A lone cysteine, set in a loop between acidic residues, marked one side of the site on this target, the DNA mimic protein DMP19 C-terminal domain-containing protein from Acidobacteriaceae. The binder was an antibody Fv. All structures and binding outcomes described here came from computation, and none from experiment.

Target sequence: MEKSQLDLAAEAVYKKLDEVGGDPTKLPPVLQPVAILYTVQAMIDNGGFRYIFENDFPHTPPYSVFSNAYREIGAQEAANKLDRAVALFPFDHPEMNEEKRNEFMSTLDETSELFTLGDEVCGDESVWQRMEEYVAKHSDVFLQLNN

Starting Fv: VH: EVQLVQSGAEVKKPGASVKVSCKASGYTRNVGYAYWVRQAPGQGLEWIGEIHIKSGRINFNEKFKSRATLTVDTSTSTAYLELSSLRSEDTAVYYCARGGNFEYWGQGTLVTVSS VL: DIQMTQSPSSLSASVGDRVTITCKASQNILKVLAWFQQKPGKAPKGLIRSGSILQSGVPSRFSGSGSGTDFTLTISSLQPEDFATYYCQQDFSAPITFGQGTKVEIK

Modelled complex:
């Protein structure tokens, strides 16, 4: 099993991410979609939107940072579904209030819209394919990181 | 109600292969990973790998990657683990699990490898 | 790989005791930590997800806390059915890893 160009790019990007204290918004813009989505999509594949909303991230960004990263690689439907899920929170800035966010999550059941939206993004192989295409499109940048 | 039912116990000789099945019923959100974990007698839990039910994506514990095969048959809601080139240290109870936090576990399948 | 270290390896306690088990991750795993209970001859059973969220049907005497690298499982008033082995588990980064287990025995 060979590592893909995406896997190699992600390894290099995460080294750069460590150098900026784990804040992907401080990376060069071309690196940001990989730094964000390689982790975020893996979490969604594992536990849907529950994993995203029940956890805090270092330098907890607005969730629009995640959806903008999806749009940057051309994953418009995933971006839209994430935005719709965020809009279900009955208060502003759910990224900034872990207690209120977790309280709301605890009221949901398995048929709730937030979870059915997440299921549509969970296992969406087109997201991984678009990340691969994105890395290939910018191969000059990503290959230099592996120097 | 969600149930994971595994195939029965196996006795194998070194060098053989074993294939363990895990059939899911009542699982309303048929997404996420099917996980495989083993437990040798008197030992802790060891993750073998996982396969995504929807996408077929596989992640392995590197220890097993060369010998393990994970598959899913979505028409029967059954996941499979095949482990080849068996050794005596592969004697263990093999579990499947489903759910994002290993919420559901199968009953376990004892695989005994002895000469 | 992320190593998960539990403390203690075993403990003896009486019904009604408060029991505390700790789990330390070798690197930051946010709150992506679960706790499991296992009785002899049985599959593990999920207790806590995401560090502190009780699984369905788990009694309220169980609680989880912590984030980052240090996590705690607490049983506020130990019951006869709680004598078992407890495992923590991280699912933040592959490979998924478990703590070595903590056996809770009758004193």
């Amino acid at each position: 099993m060979e590592k893909s160009q995406l896997d190699l790019a992600a390894e290099a990007v995460y080294k750069k991410l460590d150098e900026v204290g784990g804040d992907p918004t401080k990376l060069p813009p071309v690196l940001q979609p990989v730094a964000i989505l390689y982790t975020v999509q893996a979490m969604i594949d594992n536990g849907g939107f529950r994993y995203i909303f029940e956890n805090d991230f270092p330098h907890t960004p607005p969730y629009s940072v995640f959806s903008n990263a999806y749009r940057e690689i051309g994953a418009q439907e995933a971006a839209n579904k994430l935005d719709r899920a965020v809009a279900l929170f009955p208060f502003d800035h759910p990224e900034m209030n872990e207690e209120k966010r977790n309280e709301f999550m605890s009221t949901l059941d398995e048929t709730s819209e937030l979870f059915t939206l997440g299921d549509e993004v969970c296992g969406d192989e087109s997201v991984w394919q678009r990340m691969e295409e994105y890395v290939a499109k910018h191969s000059d940048v990503f290959l230099q990181l592996n120097n | 109600e969600v149930q994971l039912v595994q195939s029965g116990a196996e006795v194998k000789k070194p060098g053989a292969s074993v294939k363990v099945s895990c059939k899911a019923s009542g699982y309303t959100r048929n997404v996420g990973y099917a996980y495989w974990v083993r437990q040798a007698p008197g030992q802790g839990l060891e993750w073998i790998g996982e396969i995504h039910i929807k996408s077929g994506r596989i992640n392995f514990n590197e220890k097993f990657k060369s010998r393990a095969t994970l598959t899913v048959d979505t028409s029967t809601s059954t996941a499979y683990l095949e482990l080849s080139s068996l050794r005596s240290e592969d004697t263990a109870v093999y579990y499947c699990a489903r759910g994002g936090n290993f919420e559901y576990w199968g009953q376990g399948t004892l695989v005994t490898v002895s000469s | 790989d992320i190593q998960m270290t539990q403390s203690p390896s075993s403990l003896s306690a009486s019904v009604g005791d408060r029991v505390t088990i700790t789990c330390k991750a070798s690197q930051n795993i946010l709150k992506v930590l679960a706790w499991f209970q296992q009785k002899p001859g049985k599959a593990p059973k999920g207790l806590i997800r995401s560090g502190s969220i009780l699984q369905s049907g788990v009694p309220s005497r169980f609680s989880g806390s912590g984030s980052g690298t240090d996590f705690t499982l607490t049983i506020s008033s130990l019951q006869p059915e709680d004598f078992a082995t407890y495992y923590c588990q991280q699912d933040f980064s592959a490979p998924i890893t478990f703590g070595q287990g903590t056996k809770v025995e009758i004193k």

Residues are numbered sequentially along each chain, not by an antibody scheme. Initially, heavy-chain loops met the target's C122 and nearby D119 and E125, while both chains reached its N46 and Y51. Each mutant was compared with the working design, the best found up to that point.

Light-chain D91→F replaced a CDR-L3 aspartate that hydrogen-bonded to target N46 and Y51. Predicted affinity was lower. The mutant could not be placed reliably, but a phenyl ring cannot take over a carboxylate's hydrogen bonds, which may explain the loss.

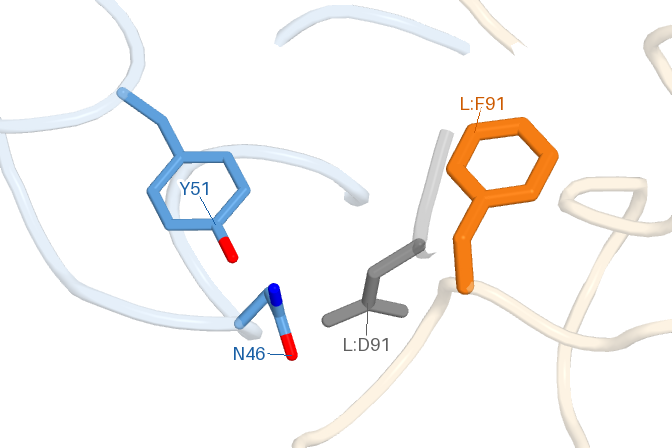
Light-chain D91→F beside target N46 and Y51, with the old side chain gray, the new one orange and target residues blue. In every panel, a dashed line is a polar contact in that particular model; some don't hold up in repeat predictions, and the text doesn't count them.

Heavy-chain K54, in CDR-H2, donated a hydrogen bond to the backbone of target C122. The substitution K54→R was predicted to be strongly deleterious and gave no dependable binding geometry. Since the charge was conserved, the broader guanidinium group may have fitted poorly where lysine's compact amine had served.

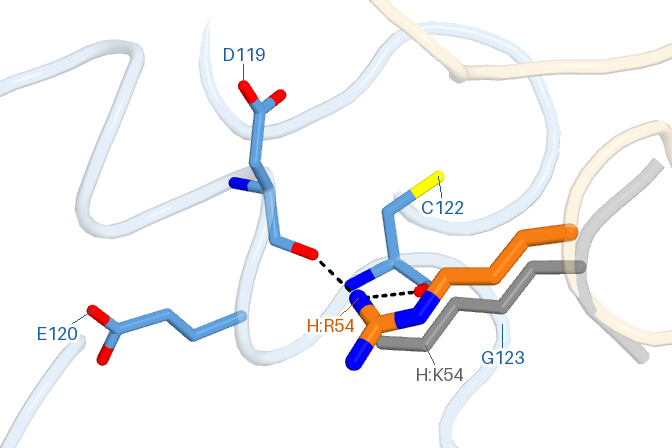
Heavy-chain K54→R with target D119, E120, C122 and G123.

In the same loop, heavy-chain H52→Y changed a histidine that lay against target D45 and C122 and hydrogen-bonded to the D45 backbone. Predicted affinity was much lower. The mutant's position remained uncertain; a longer, rigid ring may have been hard to accommodate there.

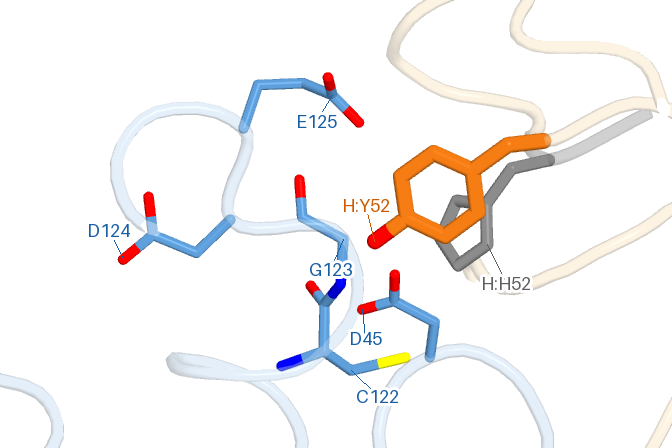
Heavy-chain H52→Y, overlaid on the earlier pose, with target D45, C122, G123, D124 and E125.

Heavy-chain R57, also in CDR-H2, formed a salt bridge with target E125 and rested on W128. R57→Y was predicted to destabilize the complex greatly. No trustworthy pose emerged, though losing a positive charge opposite the glutamate was a plausible cause.

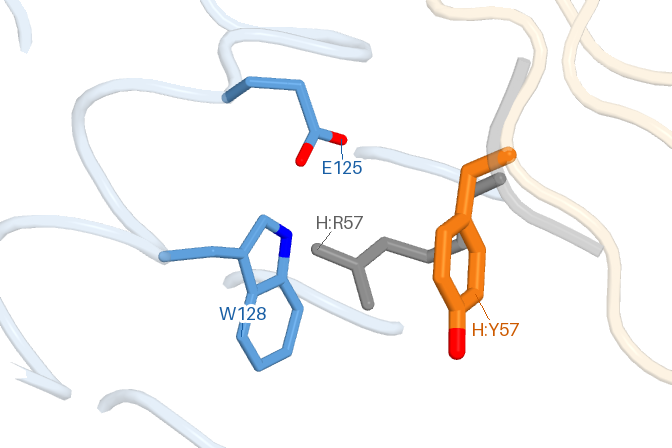
Heavy-chain R57→Y, superimposed on the earlier pose, with target E125 and W128.

In CDR-H1, heavy-chain V31→H altered a valine touching target D119 and C122. This was predicted to be neutral. Histidine kept only the D119 contact, and target E110 exchanged its packing and salt bridge with heavy-chain R29 for a hydrogen bond to heavy-chain T28. These changes may have offset one another, and the valine stayed.

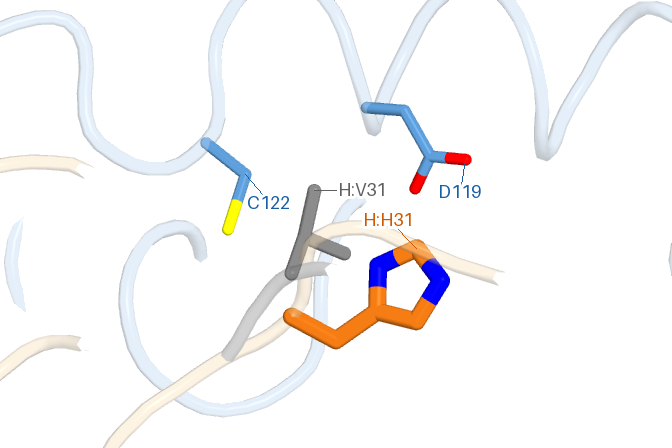
Heavy-chain V31→H with target D119 and C122.

Light-chain K31, in CDR-L1, paired with target E98 in a salt bridge and bonded through its backbone to target N55. With K31→R, predicted affinity was lower. Arginine could in principle make both interactions, and without a reliable model of the complex the loss went unexplained.

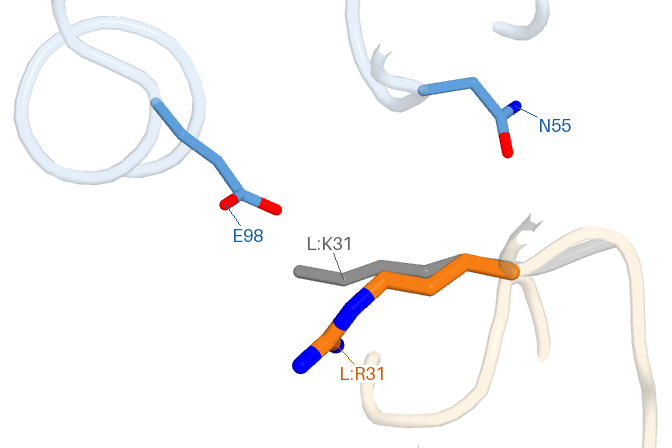
Light-chain K31→R, laid onto the earlier pose, with target N55 and E98.

Light-chain D91→Y returned to the aspartate that bonded to target N46 and Y51. The substitution was predicted to be deleterious, with the binding mode unresolved. Tyrosine, despite its hydroxyl, fared like phenylalanine, suggesting that this polar spot suited a short acceptor better than an aromatic ring.

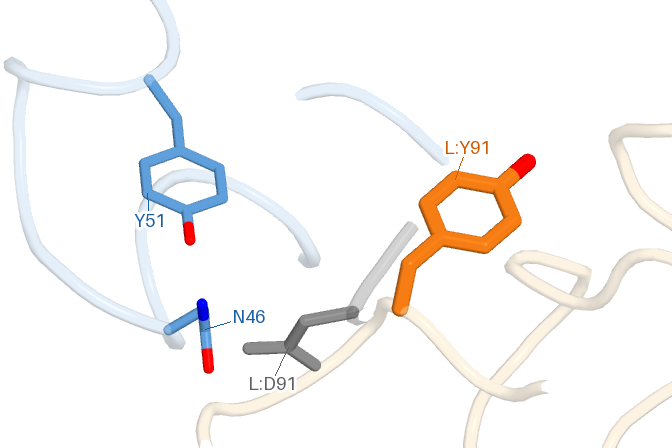
Light-chain D91→Y with target N46 and Y51.

Heavy-chain Y33→K replaced a CDR-H1 ring lying against target D45 and N46. Predicted affinity was higher, and this mutant became the working design. Lysine retained the D45 contact and hydrogen-bonded to N46, while heavy-chain H52 and K54 gained bonds to the backbones of target G123 and E120, respectively. A flexible, positive donor probably complemented this acidic surface better than the ring had.

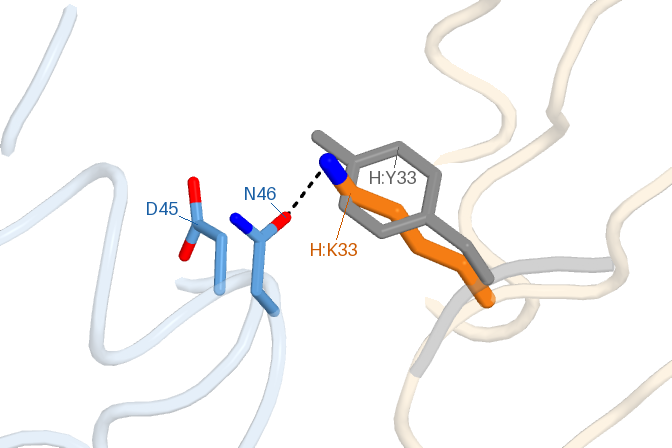
Heavy-chain Y33→K with target D45 and N46.

Heavy-chain R57 still held its salt bridge to target E125 when R57→M was tried. The change was predicted to be highly deleterious. Methionine only grazed E125, the new backbone bonds of heavy-chain H52 and K54 disappeared, and heavy-chain K65 left target M1. With neither an aromatic nor a flexible uncharged replacement tolerated, arginine's charge appeared important.

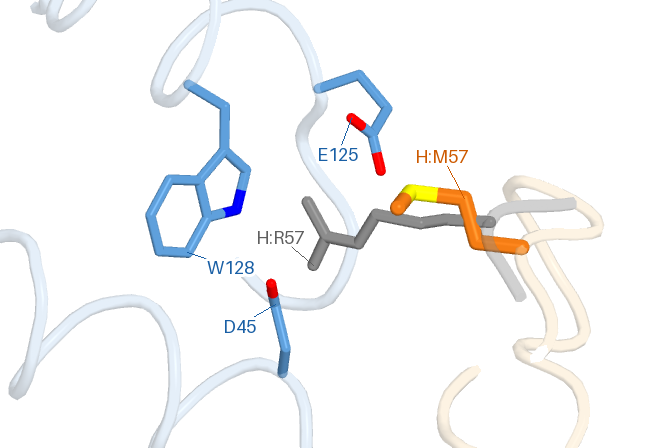
Heavy-chain R57→M with target D45, E125 and W128.

Light-chain F92, in CDR-L3, sat against target T39 in the working design. F92→S was predicted to destabilize the complex severely. Serine made only a glancing contact with target N46, and light-chain L30 lost touch with target F57. The ring had probably supplied packing that a small polar side chain could not.

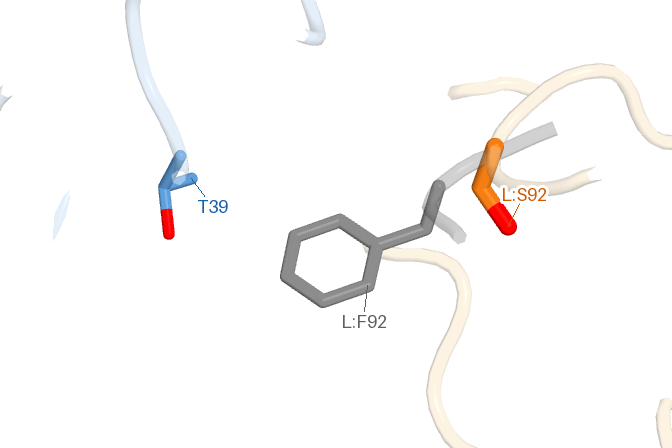
Light-chain F92→S with target T39.

Light-chain F92→Y added a hydroxyl to that same ring on target T39. Predicted affinity was essentially unchanged. Tyrosine preserved the contact, while elsewhere heavy-chain E103 came near the like-charged target E110. Aromatic bulk seemed to be what mattered, and phenylalanine was retained.

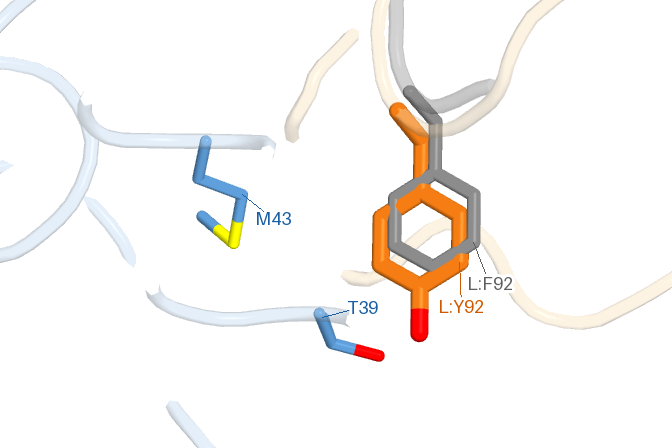
Light-chain F92→Y with target T39 and M43.

By now heavy-chain H52 touched target C122 and G123 and bonded to the G123 backbone. The substitution H52→M was predicted to be strongly beneficial and was carried forward. Methionine lay against target D45 and G123, although the histidine's hydrogen bond was gone, as was that from heavy-chain K54 to target E120. Given the earlier tyrosine result, a pliable side chain may have fitted this space better than either ring.

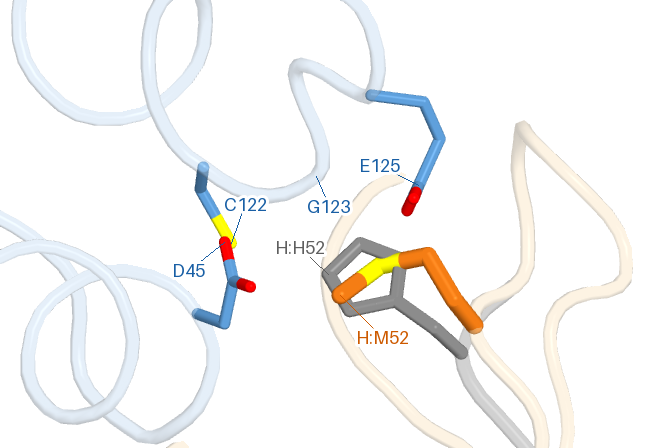
Heavy-chain H52→M with target D45, C122, G123 and E125.

Heavy-chain S55→M changed a CDR-H2 serine that touched and hydrogen-bonded to target E125. It was predicted to destabilize the complex. Methionine contacted target G123 and E125 but lacked the hydrogen bond, and the extra packing apparently did not compensate for taking a donor from the carboxylate.

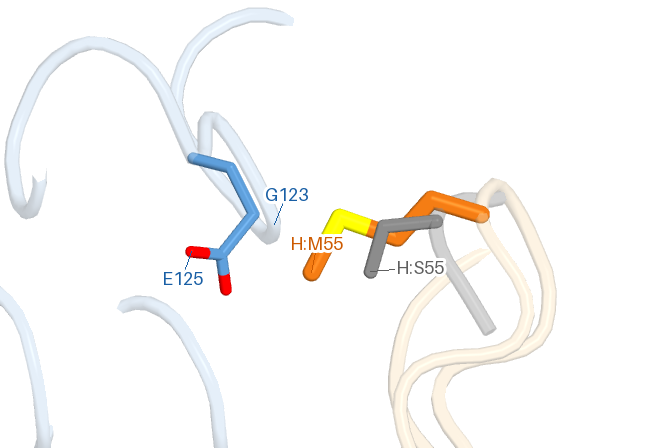
Heavy-chain S55→M with target G123 and E125.

Heavy-chain A34→N involved a CDR-H1 alanine with no persistent target contact. Its predicted effect was neutral. Asparagine did not engage the target either, which probably explained the indifference, and alanine remained.

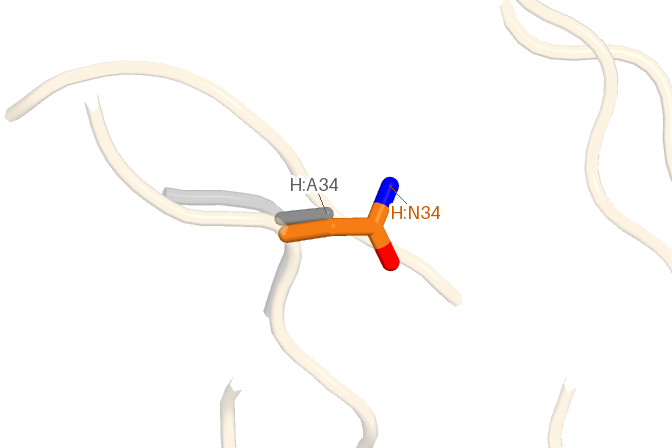
Heavy-chain A34→N, with no target residue near enough to be drawn.

In CDR-H3, heavy-chain N101 packed against target Y51 and hydrogen-bonded to it through both side chain and backbone. N101→G was predicted to stabilize the complex and joined the working design. Only the backbone bond survived, while light-chain I53 gained contact with target N102. The contacts alone did not explain the gain; glycine may have relieved crowding or backbone strain.

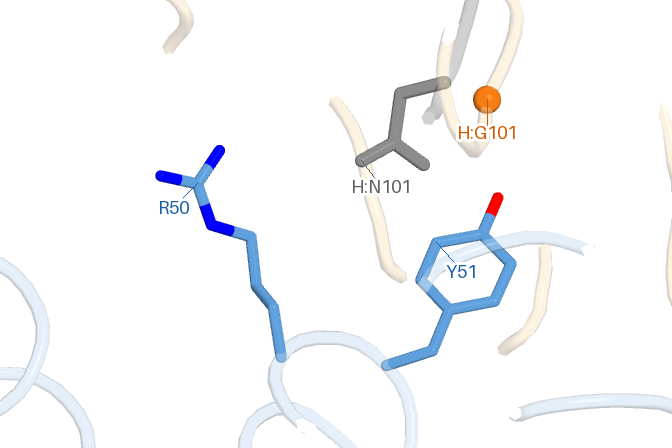
Heavy-chain N101→G with target R50 and Y51.

Light-chain V32→I enlarged a CDR-L1 valine resting on target M43 and Y51. Predicted affinity stayed about the same. Isoleucine kept both contacts, light-chain L30 lost target M43, and heavy-chain E62 gained a bond to the backbone of target M1. Either branched hydrophobe seemed adequate, and valine was kept.

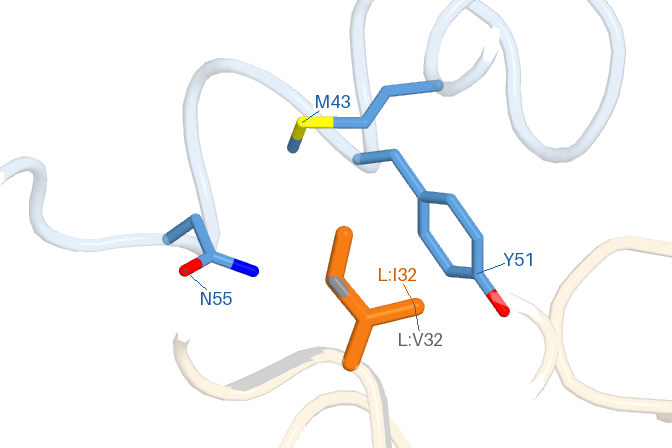
Light-chain V32→I with target M43, Y51 and N55.

The best design overall combined heavy-chain Y33→K, H52→M and N101→G with the original light chain. Its interface was modelled with confidence, and its predicted affinity was much higher than that of the starting Fv.

Final Fv: VH: EVQLVQSGAEVKKPGASVKVSCKASGYTRNVGKAYWVRQAPGQGLEWIGEIMIKSGRINFNEKFKSRATLTVDTSTSTAYLELSSLRSEDTAVYYCARGGGFEYWGQGTLVTVSS VL: DIQMTQSPSSLSASVGDRVTITCKASQNILKVLAWFQQKPGKAPKGLIRSGSILQSGVPSRFSGSGSGTDFTLTISSLQPEDFATYYCQQDFSAPITFGQGTKVEIK

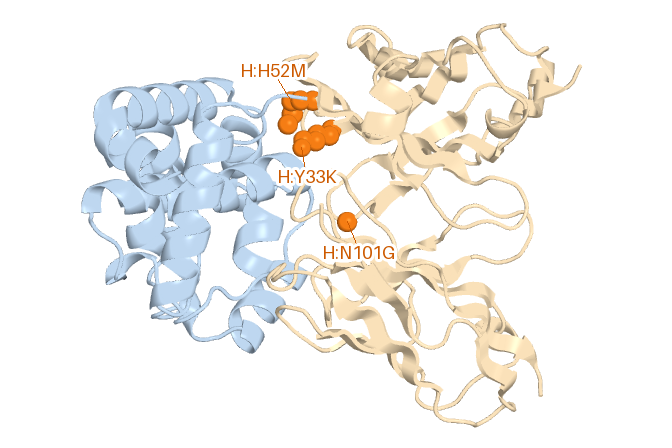
The final complex, with the target pale blue, the binder pale orange and the side chains that differ from the start as orange spheres.

Along the target's acidic side, the predictions favored positive charges and hydrogen-bond donors in the heavy chain: K33 at target D45 and N46, K54 at the backbone of D119 and C122, S55 at E125, and R57, which finally bridged both D45 and E125. Among these polar contacts, they preferred flexible methionine at heavy-chain position 52, against target D45 and G123.

Around target N46 and Y51, they favored the short acceptor of light-chain D91 and glycine at heavy-chain position 101, bonding through its backbone. The light chain also supplied an aromatic ring at position 92 for target T39, valine or isoleucine at 32 for target M43 and Y51, and lysine at 31 for target E98.

The predictions disfavored aromatic rings at light-chain 91, tyrosine at heavy-chain 52, serine at light-chain 92, and loss of the charge at heavy-chain 57 or the hydroxyl at heavy-chain 55. Charge alone was not enough, since arginine was predicted to be a poorer partner than lysine at both heavy-chain 54 and light-chain 31.